The target is a nucleotidyltransferase family protein from Actinomycetes: MSDQRQRPTINVDSPPGGWPPPWPNVAELADVLPRDHWTLVGGLMTQLHTIHYGIGIVRPTNDVDIVLHIETQRGIPAASASALESLGYQLQPSIDPRNNTAHRFVRGTTTVDLVAGAQAEEHVDVLIADHPAPKVIERLRGREMVRVEGGTQALRRTINARIEIASGTVANISVPRPFGALILKAAAYTTDSRDRDRHLYDAAALLACIADPFTERDDFAGSDRRRISMLATHLVPEHSAWRALPRRHRVQGEAALAILSNTDPTPPH

The starting binder is a nanobody (VHH): QLQLVESGGGLVQAGGSMRLSCAASRNINLNFRGWHRQAPGKQRELVAKIVGDSPDYADSVKGRFTISRDNTKNTVYLQMNSLKVEDTAVYYCAAINKELLKTYWGQGTQVTVSS

In silico complex, binder last:
Amino acid sequence: MSDQRQRPTINVDSPPGGWPPPWPNVAELADVLPRDHWTLVGGLMTQLHTIHYGIGIVRPTNDVDIVLHIETQRGIPAASASALESLGYQLQPSIDPRNNTAHRFVRGTTTVDLVAGAQAEEHVDVLIADHPAPKVIERLRGREMVRVEGGTQALRRTINARIEIASGTVANISVPRPFGALILKAAAYTTDSRDRDRHLYDAAALLACIADPFTERDDFAGSDRRRISMLATHLVPEHSAWRALPRRHRVQGEAALAILSNTDPTPPH
Amino acid sequence: QLQLVESGGGLVQAGGSMRLSCAASRNINLNFRGWHRQAPGKQRELVAKIVGDSPDYADSVKGRFTISRDNTKNTVYLQMNSLKVEDTAVYYCAAINKELLKTYWGQGTQVTVSS
Repeated sequence: MSDQRQRPTINVDSPPGGWPPPWPNVAELADVLPRDHWTLVGGLMTQLHTIHYGIGIVRPTNDVDIVLHIETQRGIPAASASALESLGYQLQPSIDPRNNTAHRFVRGTTTVDLVAGAQAEEHVDVLIADHPAPKVIERLRGREMVRVEGGTQALRRTINARIEIASGTVANISVPRPFGALILKAAAYTTDSRDRDRHLYDAAALLACIADPFTERDDFAGSDRRRISMLATHLVPEHSAWRALPRRHRVQGEAALAILSNTDPTPPH
Repeated sequence: QLQLVESGGGLVQAGGSMRLSCAASRNINLNFRGWHRQAPGKQRELVAKIVGDSPDYADSVKGRFTISRDNTKNTVYLQMNSLKVEDTAVYYCAAINKELLKTYWGQGTQVTVSS
């Protein structure tokens, strides 16, 4: 269970040109959701770390993905849905009629706009961790909530990010620290049946953001070792994900992976 | 119990102007104030919001609508100019107390724009 007051805080400087879409939508969420009720995950989680560590944005994304902290109190999904509806979002039902799950709130449509041309749909995905306590059962507007693999471990590894997305307003956003984010990407690579390689690109970038891989290795729990071993099997030295990074960051990321996977050599002191 | 009361709706010709008001019955830090609209058969949409002193607008109303607030009266306003027939809808105000995670809605006021 995260305690916002006891977690580290990082201050993330604005990237050149400002925070691109969908970051303004994250600012809207911060305005209406208590900061200890949700954690940013997915592609924006990766962008936040790569901006902070000087890599920049390595992969654009259109979705805002959040994990609700349903174990902190009852009713967080209902209250969060109400807040999203107040922002103009509507929960999209599952396409499969046999599936009583839901996760995606949608605002807007793909239409021609006189100012911006085509207007894209805006998405907020609302998820929960994969292993909540057995008696914690919550629904999202009557539907089963979608679980994110690795989410329980990621929620134990959150930090506060202070960022100024909209001018004059500082948002405080819960986000997994780079190692927790790495575990989420390893889990996503295993479970994603389509564009799986994007998770390896994100993983390589996140490895470059791990300042102390020895300490993170000592923090391994549950499936962490298996997930790191799987990443090491696929992120071979010639993988193009490493070439997507600036050389300094690539060297750091490769060293971090070697330390986390217990592959030689012992690093210098 | 907090209540939001809208007023100011009615019938107006295209090109005209109208101001909606939304009064809150209590002064409890409402960090989000917003206006939604719902035309028949369509989804409810957020048209304007204000958080602190920062207004924001849907693209379909930018330049024509202005949200403002008077904290001494616990009231937000929606000034609607250059009205179009497609602005016809029931308009609802909304507020959020973030600390309590409570959302409040008004009962709605009809705005009808005739050609």

The site centers on two mostly helical stretches of the target, Glu28 to His37 and Ile76 to Gln90. They present acidic Glu28 and Asp31 alongside nonpolar Val32, Pro34, Ala79, Ala83 and Leu87. The nanobody meets them with its three CDR loops and part of its framework. Numbering is sequential along each chain and follows no antibody scheme. Every structure and outcome here is computed, with nothing measured experimentally.

## Mutant 1: position 101

With valine in place of Leu101 in CDR3, the design ranks about level with the start, which remains the running best. Leucine rests against target Pro34 and Ala79. Valine keeps both and also touches target His37, so a shorter aliphatic side chain seems to serve equally well.

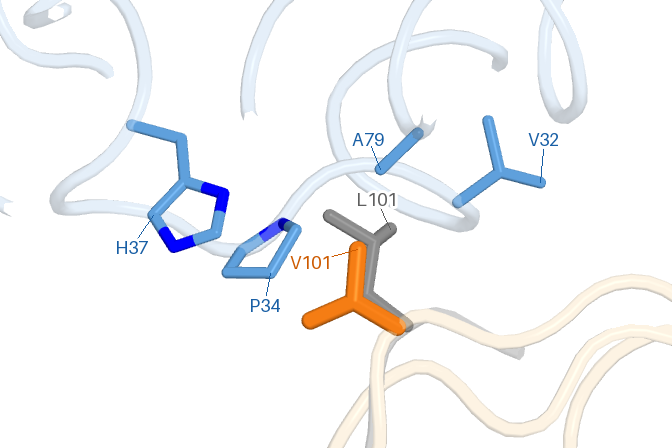
Valine (orange) in place of binder Leu101 (gray), with target Val32, Pro34, His37 and Ala79 (blue). Throughout, dashed lines are the polar contacts of just the one model drawn; the text follows the consensus of the predictions, so the two can differ.

## Mutant 2: position 96

Phenylalanine in place of Ile96 in CDR3 ranks far lower. Isoleucine nestles against target Val32, Ala83 and Ser86, bridging the two stretches. The mutant cannot be placed reliably on the target, perhaps because the ring is too large for that space.

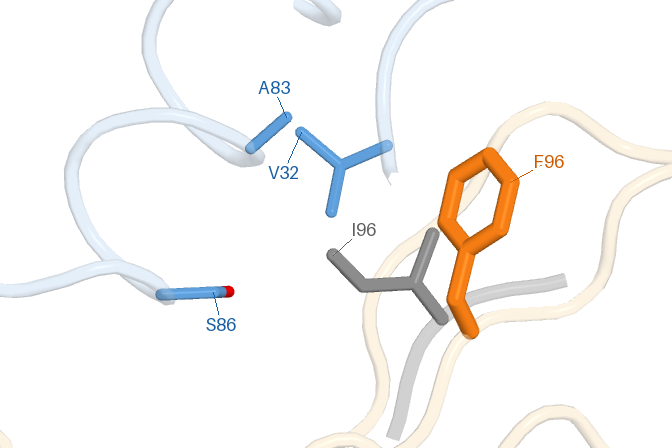
Phenylalanine in place of Ile96, overlaid on the earlier pose, with target Val32, Ala83 and Ser86.

## Mutant 3: position 103

Putting phenylalanine in place of Thr103, also in CDR3, lowers the rank sharply. Threonine lies against target Ser82, one small polar residue meeting another. No dependable complex is predicted with phenylalanine, whose bulk may crowd the helix.

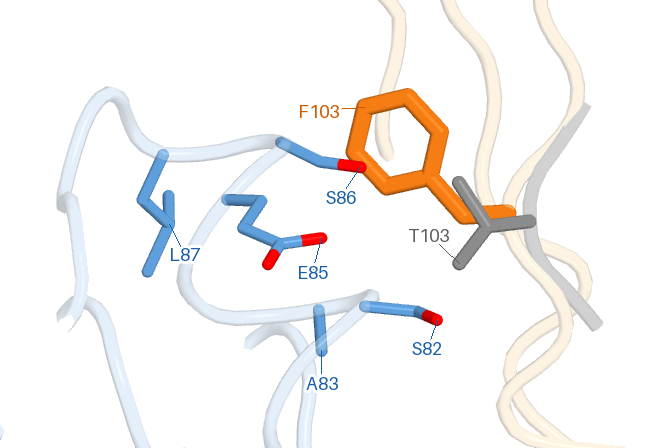
Phenylalanine in place of Thr103, overlaid on the earlier pose, with target Ser82, Ala83 and Ser86.

## Mutant 4: position 32

Tyrosine in place of Phe32 in CDR1 ranks far lower. The original ring contacts target Val32, Ser86 and Leu87, and adding just a hydroxyl leaves the binding mode uncertain. Burying a polar group on this largely nonpolar patch is a plausible cost.

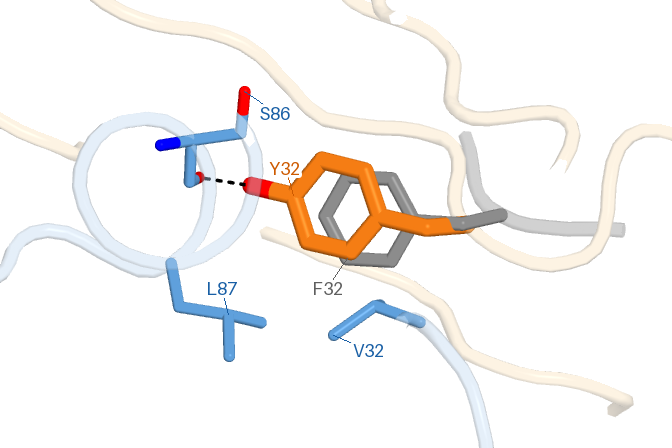
Tyrosine in place of Phe32, with target Val32, Ser86 and Leu87.

## Mutant 5: positions 101 and 103

A mutant with phenylalanine in place of both Leu101 and Thr103 falls far below the running best. The original pair covers target Pro34, Ala79 and Ser82, whereas the two rings yield no trustworthy arrangement. Phe103 is already damaging alone, so this says little about Phe101.

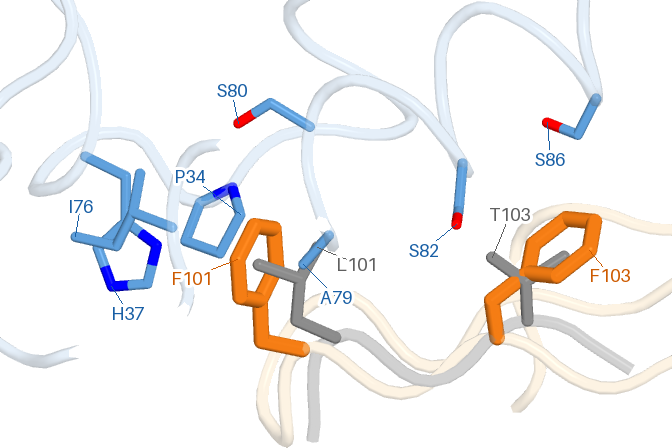
Phenylalanines in place of Leu101 and Thr103, with target Pro34, His37, Ala79 and Ser82.

## Mutant 6: position 56

Serine in place of Asp56 in CDR2 ranks higher. Aspartate holds its negative charge near that of target Glu28, while neutral serine makes no lasting target contact. The gain probably comes from relieving repulsion, which needs no new contact. Ser56 is carried forward in the new running best.

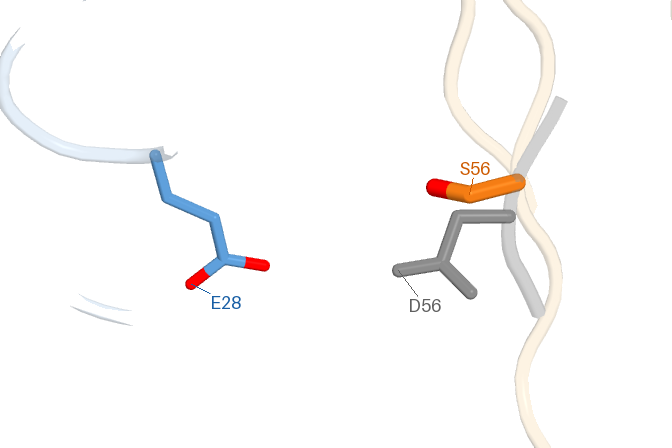
Serine in place of Asp56, with target Glu28.

## Mutant 7: position 101

With tyrosine in place of Leu101, the rank drops steeply. In the running best, leucine fits against target Pro34, His37 and Ala79. The tyrosine mutant has no convincing placement, suggesting that a long, rigid ring fits poorly among them.

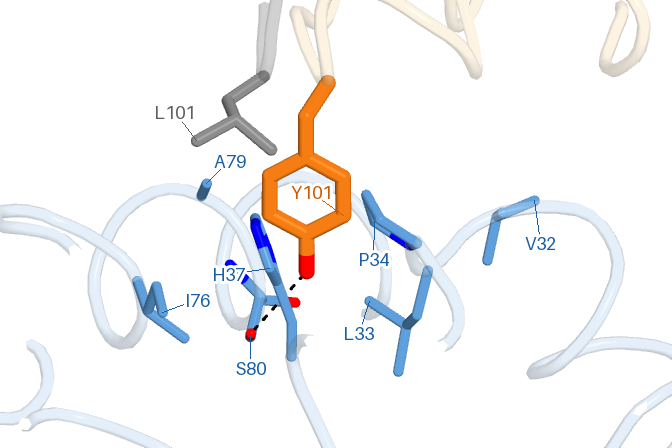
Tyrosine in place of Leu101, with target Pro34, His37, Ile76 and Ala79.

## Mutant 8: positions 32 and 49

Leucine in place of Phe32, together with arginine in place of Lys49 in CDR2, ranks far lower. Beforehand, Phe32 covers target Val32, Ser86 and Leu87, and Lys49 leans on target Glu28. Afterward the complex is too uncertain to read. Arginine preserves charge and leucine stays nonpolar, so shape may matter, but this pair cannot show which mutation is responsible.

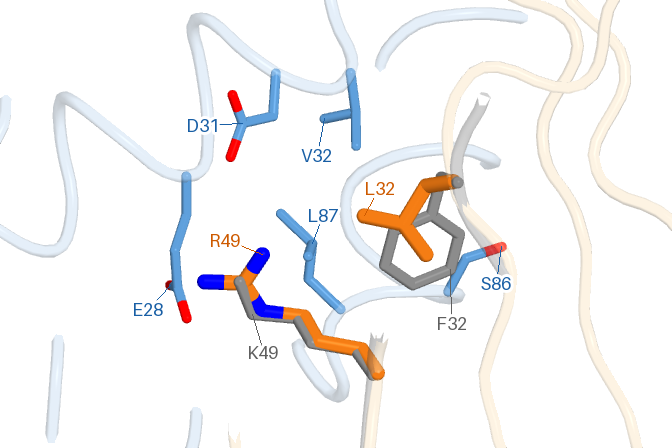
Leucine in place of Phe32 and arginine in place of Lys49, overlaid on the earlier pose, with target Glu28, Val32 and Leu87.

## Mutant 9: positions 101 and 103

Asparagine in place of Leu101, together with histidine in place of Thr103, ranks higher, and both enter the running best. Position 101 keeps target Pro34 but gives up His37 and Ala79. Position 103 extends from target Ser82 to Ala79 and Ala83 as well. Elsewhere, binder Asp59 gains a hydrogen bond to target Gln119. Because the mutations arrive together, this comparison credits neither individually.

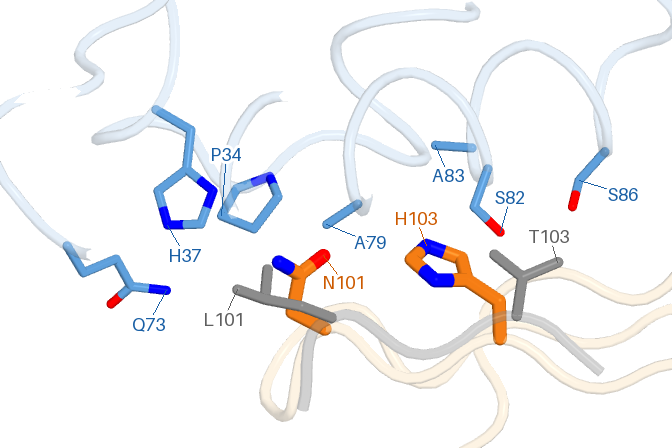
Asparagine in place of Leu101 and histidine in place of Thr103, with target Pro34, Ala79, Ser82 and Ala83.

## Mutant 10: position 101

Phenylalanine in place of Asn101 sends the design far down the ranking. Asparagine touches target Pro34, but the mutant's contacts cannot be assigned with confidence. Since tyrosine also fares badly here, the ring is a likelier problem than tyrosine's hydroxyl.

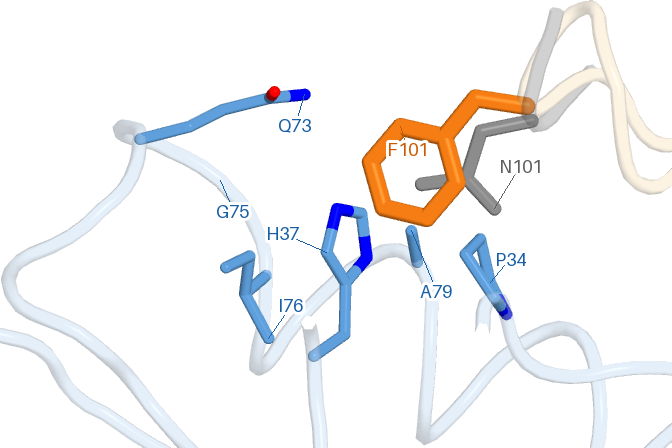
Phenylalanine in place of Asn101, with target Pro34, His37, Ile76 and Ala79.

## Mutant 11: position 103

The design with tryptophan in place of His103 ranks far lower. Histidine lies along target Ala79, Ser82 and Ala83, while tryptophan leaves the nanobody without a well-defined position. This helix face appears to accept a small polar ring but not the larger, greasier tryptophan or phenylalanine.

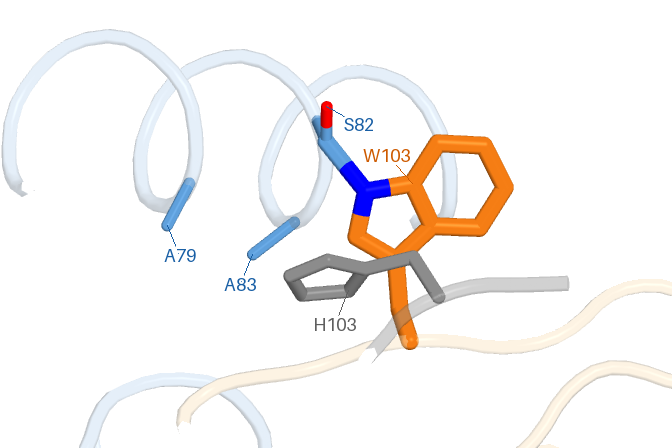
Tryptophan in place of His103, with target Ala79, Ser82 and Ala83.

## Mutant 12: position 49

Tyrosine in place of Lys49 ranks far below the running best. There, lysine forms a salt bridge with target Glu28 and also touches target Leu87. No reliable complex emerges with tyrosine. Losing the charge pair is a reasonable explanation, though added bulk could contribute.

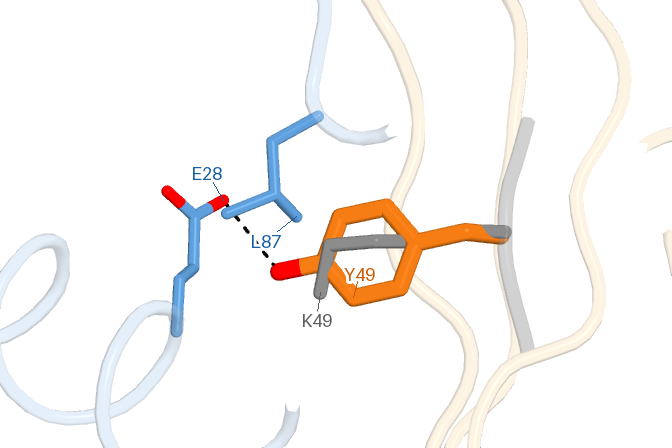
Tyrosine in place of Lys49, with target Glu28 and Leu87.

## Mutant 13: position 103

Threonine in place of His103, a return to the starting residue, ranks higher and becomes the running best. Where histidine spans target Ala79, Ser82 and Ala83, threonine touches Ser82 and hydrogen-bonds to the Ala83 backbone. Binder Asn101 now reaches target Ala79 and His37, forming a hydrogen bond with the latter. Binder Lys49 loses target Leu87, and binder Asp59 loses its bond to target Gln119.

The smaller threonine may give Asn101 room to settle. This design differs from mutant 6 only at position 101, so its advantage over that mutant belongs to asparagine.

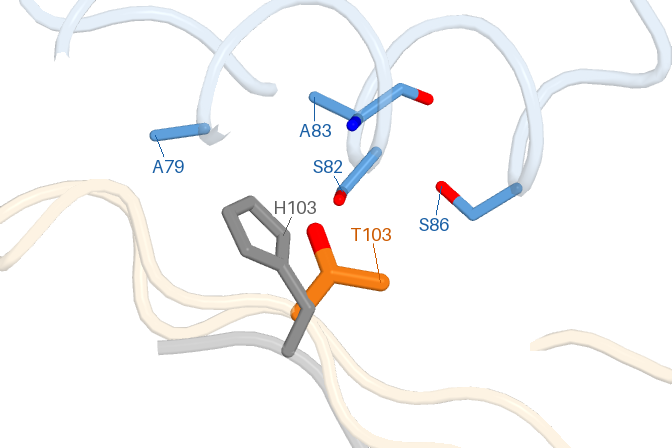
Threonine in place of His103, with target Ala79, Ser82, Ala83 and Ser86.

## Mutant 14: positions 31 and 96

Combining histidine in place of Asn31 in CDR1 with tyrosine in place of Ile96 lowers the rank greatly. Asn31 normally hydrogen-bonds to the backbone of target Asp31, and Ile96 sits against target Val32, Ala83 and Ser86. The mutant's binding mode is unresolved. Crowding at position 96 would agree with mutant 2, but histidine's share is unknown.

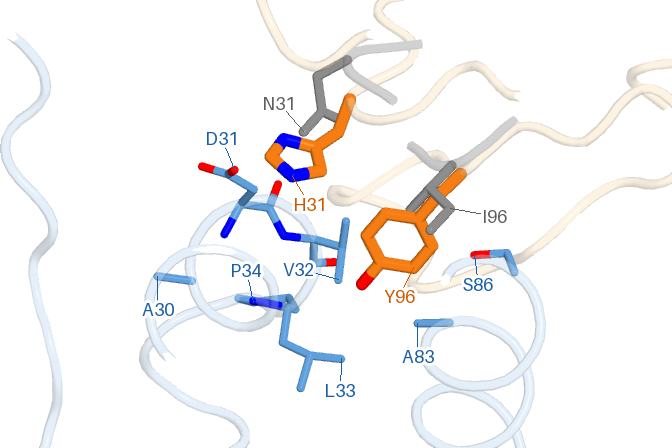
Histidine in place of Asn31 and tyrosine in place of Ile96, overlaid on the earlier pose, with target Asp31, Val32, Ala83 and Ser86.

## Mutant 15: position 51

Glutamate in place of Val51 in CDR2 ranks far lower. Valine lies against target Asp31, and the mutant finds no credible fit. Placing a carboxylate beside Asp31 probably creates the kind of repulsion that Ser56 appears to relieve.

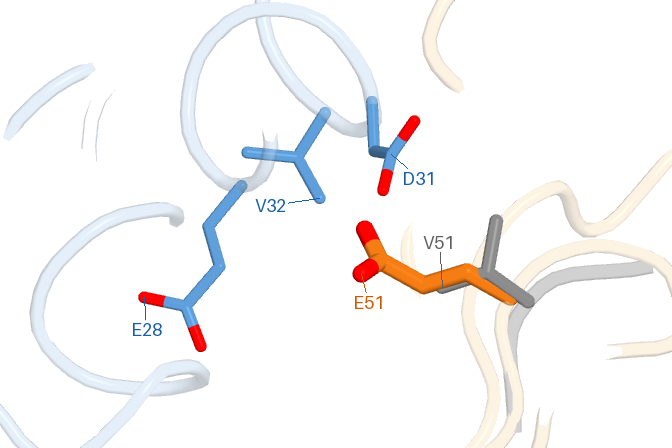
Glutamate in place of Val51, overlaid on the earlier pose, with target Glu28, Asp31 and Val32.

## Mutant 16: position 32

On its own, leucine in place of Phe32 ranks far lower. It retains target Val32 and Leu87 but no longer reaches Ser86. Binder Asn31 also loses its hydrogen bond to the target backbone, and binder Lys49 trades packing against target Glu28 for Leu87. The broad, flat ring may help hold neighboring contacts in register.

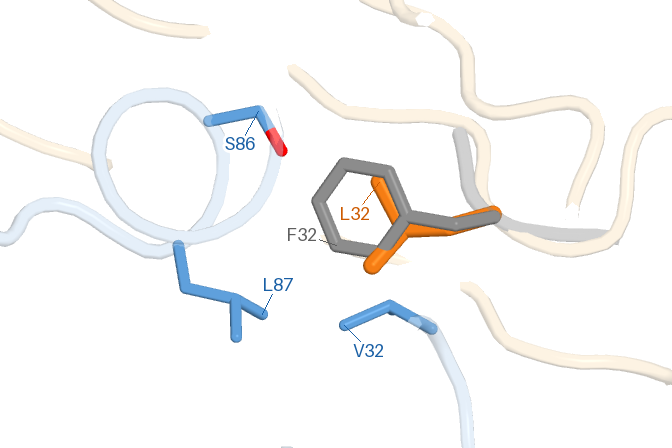
Leucine in place of Phe32, with target Val32, Ser86 and Leu87.

## Mutant 17: positions 31 and 101

With aspartate in place of Asn31 and phenylalanine in place of Asn101, the design ranks far lower. The new aspartate loses the backbone hydrogen bond and sits near the like charge of target Asp31. Phe101 keeps target Pro34 but exchanges His37 and Ala79 for Val32 and Leu33.

The whole nanobody shifts, and its Phe32 loses target Val32, Ser86 and Leu87. Binder Arg33 and Leu46 pick up target Ser86 and Gly88, respectively, while binder Lys49 approaches the like charge of target Arg107. Both repulsion and ring bulk may contribute.

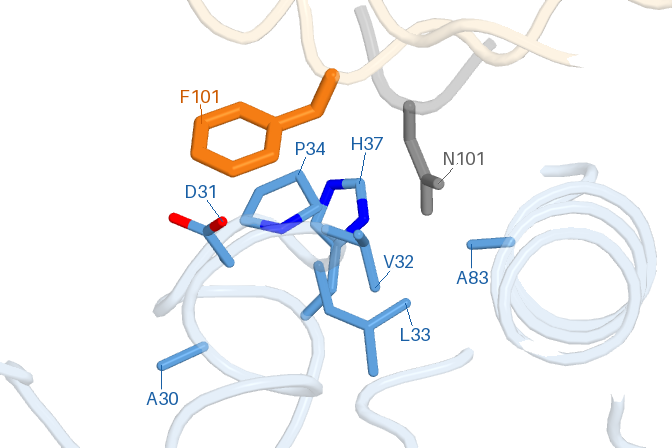
Phenylalanine in place of Asn101, with target Val32, Leu33, Pro34 and His37.

## The overall best

Mutant 13 is the best design and ranks far higher than the start. It carries serine in place of Asp56 and asparagine in place of Leu101, and its interface is predicted with confidence.

Its sequence is: QLQLVESGGGLVQAGGSMRLSCAASRNINLNFRGWHRQAPGKQRELVAKIVGDSPSYADSVKGRFTISRDNTKNTVYLQMNSLKVEDTAVYYCAAINKELNKTYWGQGTQVTVSS

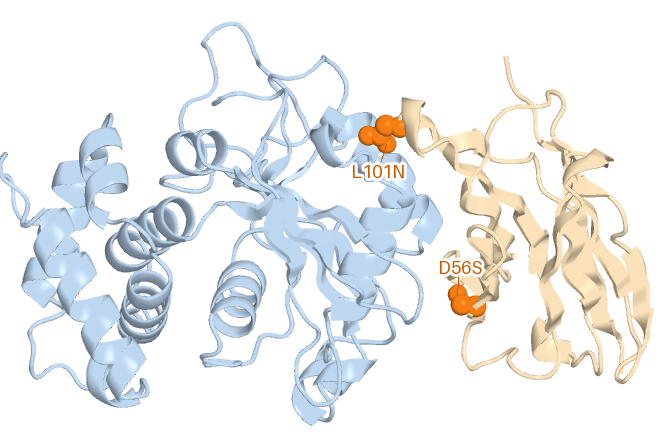
The final complex, with the target pale blue, the binder pale orange and the changed side chains, Ser56 and Asn101, as orange spheres.

## What this target wants

The predictions favor a closely fitted nonpolar center, with binder Phe32 and Ile96 covering target Val32, Ala83, Ser86 and Leu87. Around it, they favor compact polar side chains: binder Asn101 bonds to target His37, Thr103 to the target's Ala83 backbone, and Asn31 to its Asp31 backbone. Facing the target's acidic Glu28 and Asp31, the preferred CDR2 has positive Lys49 and neutral Val51 and Ser56.

Binder Lys98 contacts target Ala30 through Pro34, and framework His36, Leu46 and Trp105 rest against target Ser86 or Leu87. These positions are never varied, so their preferences remain untested.

For predicted binding, avoid negative charge near the target's acidic pair, large aromatic rings at binder positions 96, 101 and 103, and tyrosine at position 49. At position 32, even the seemingly conservative tyrosine and leucine rank far below phenylalanine.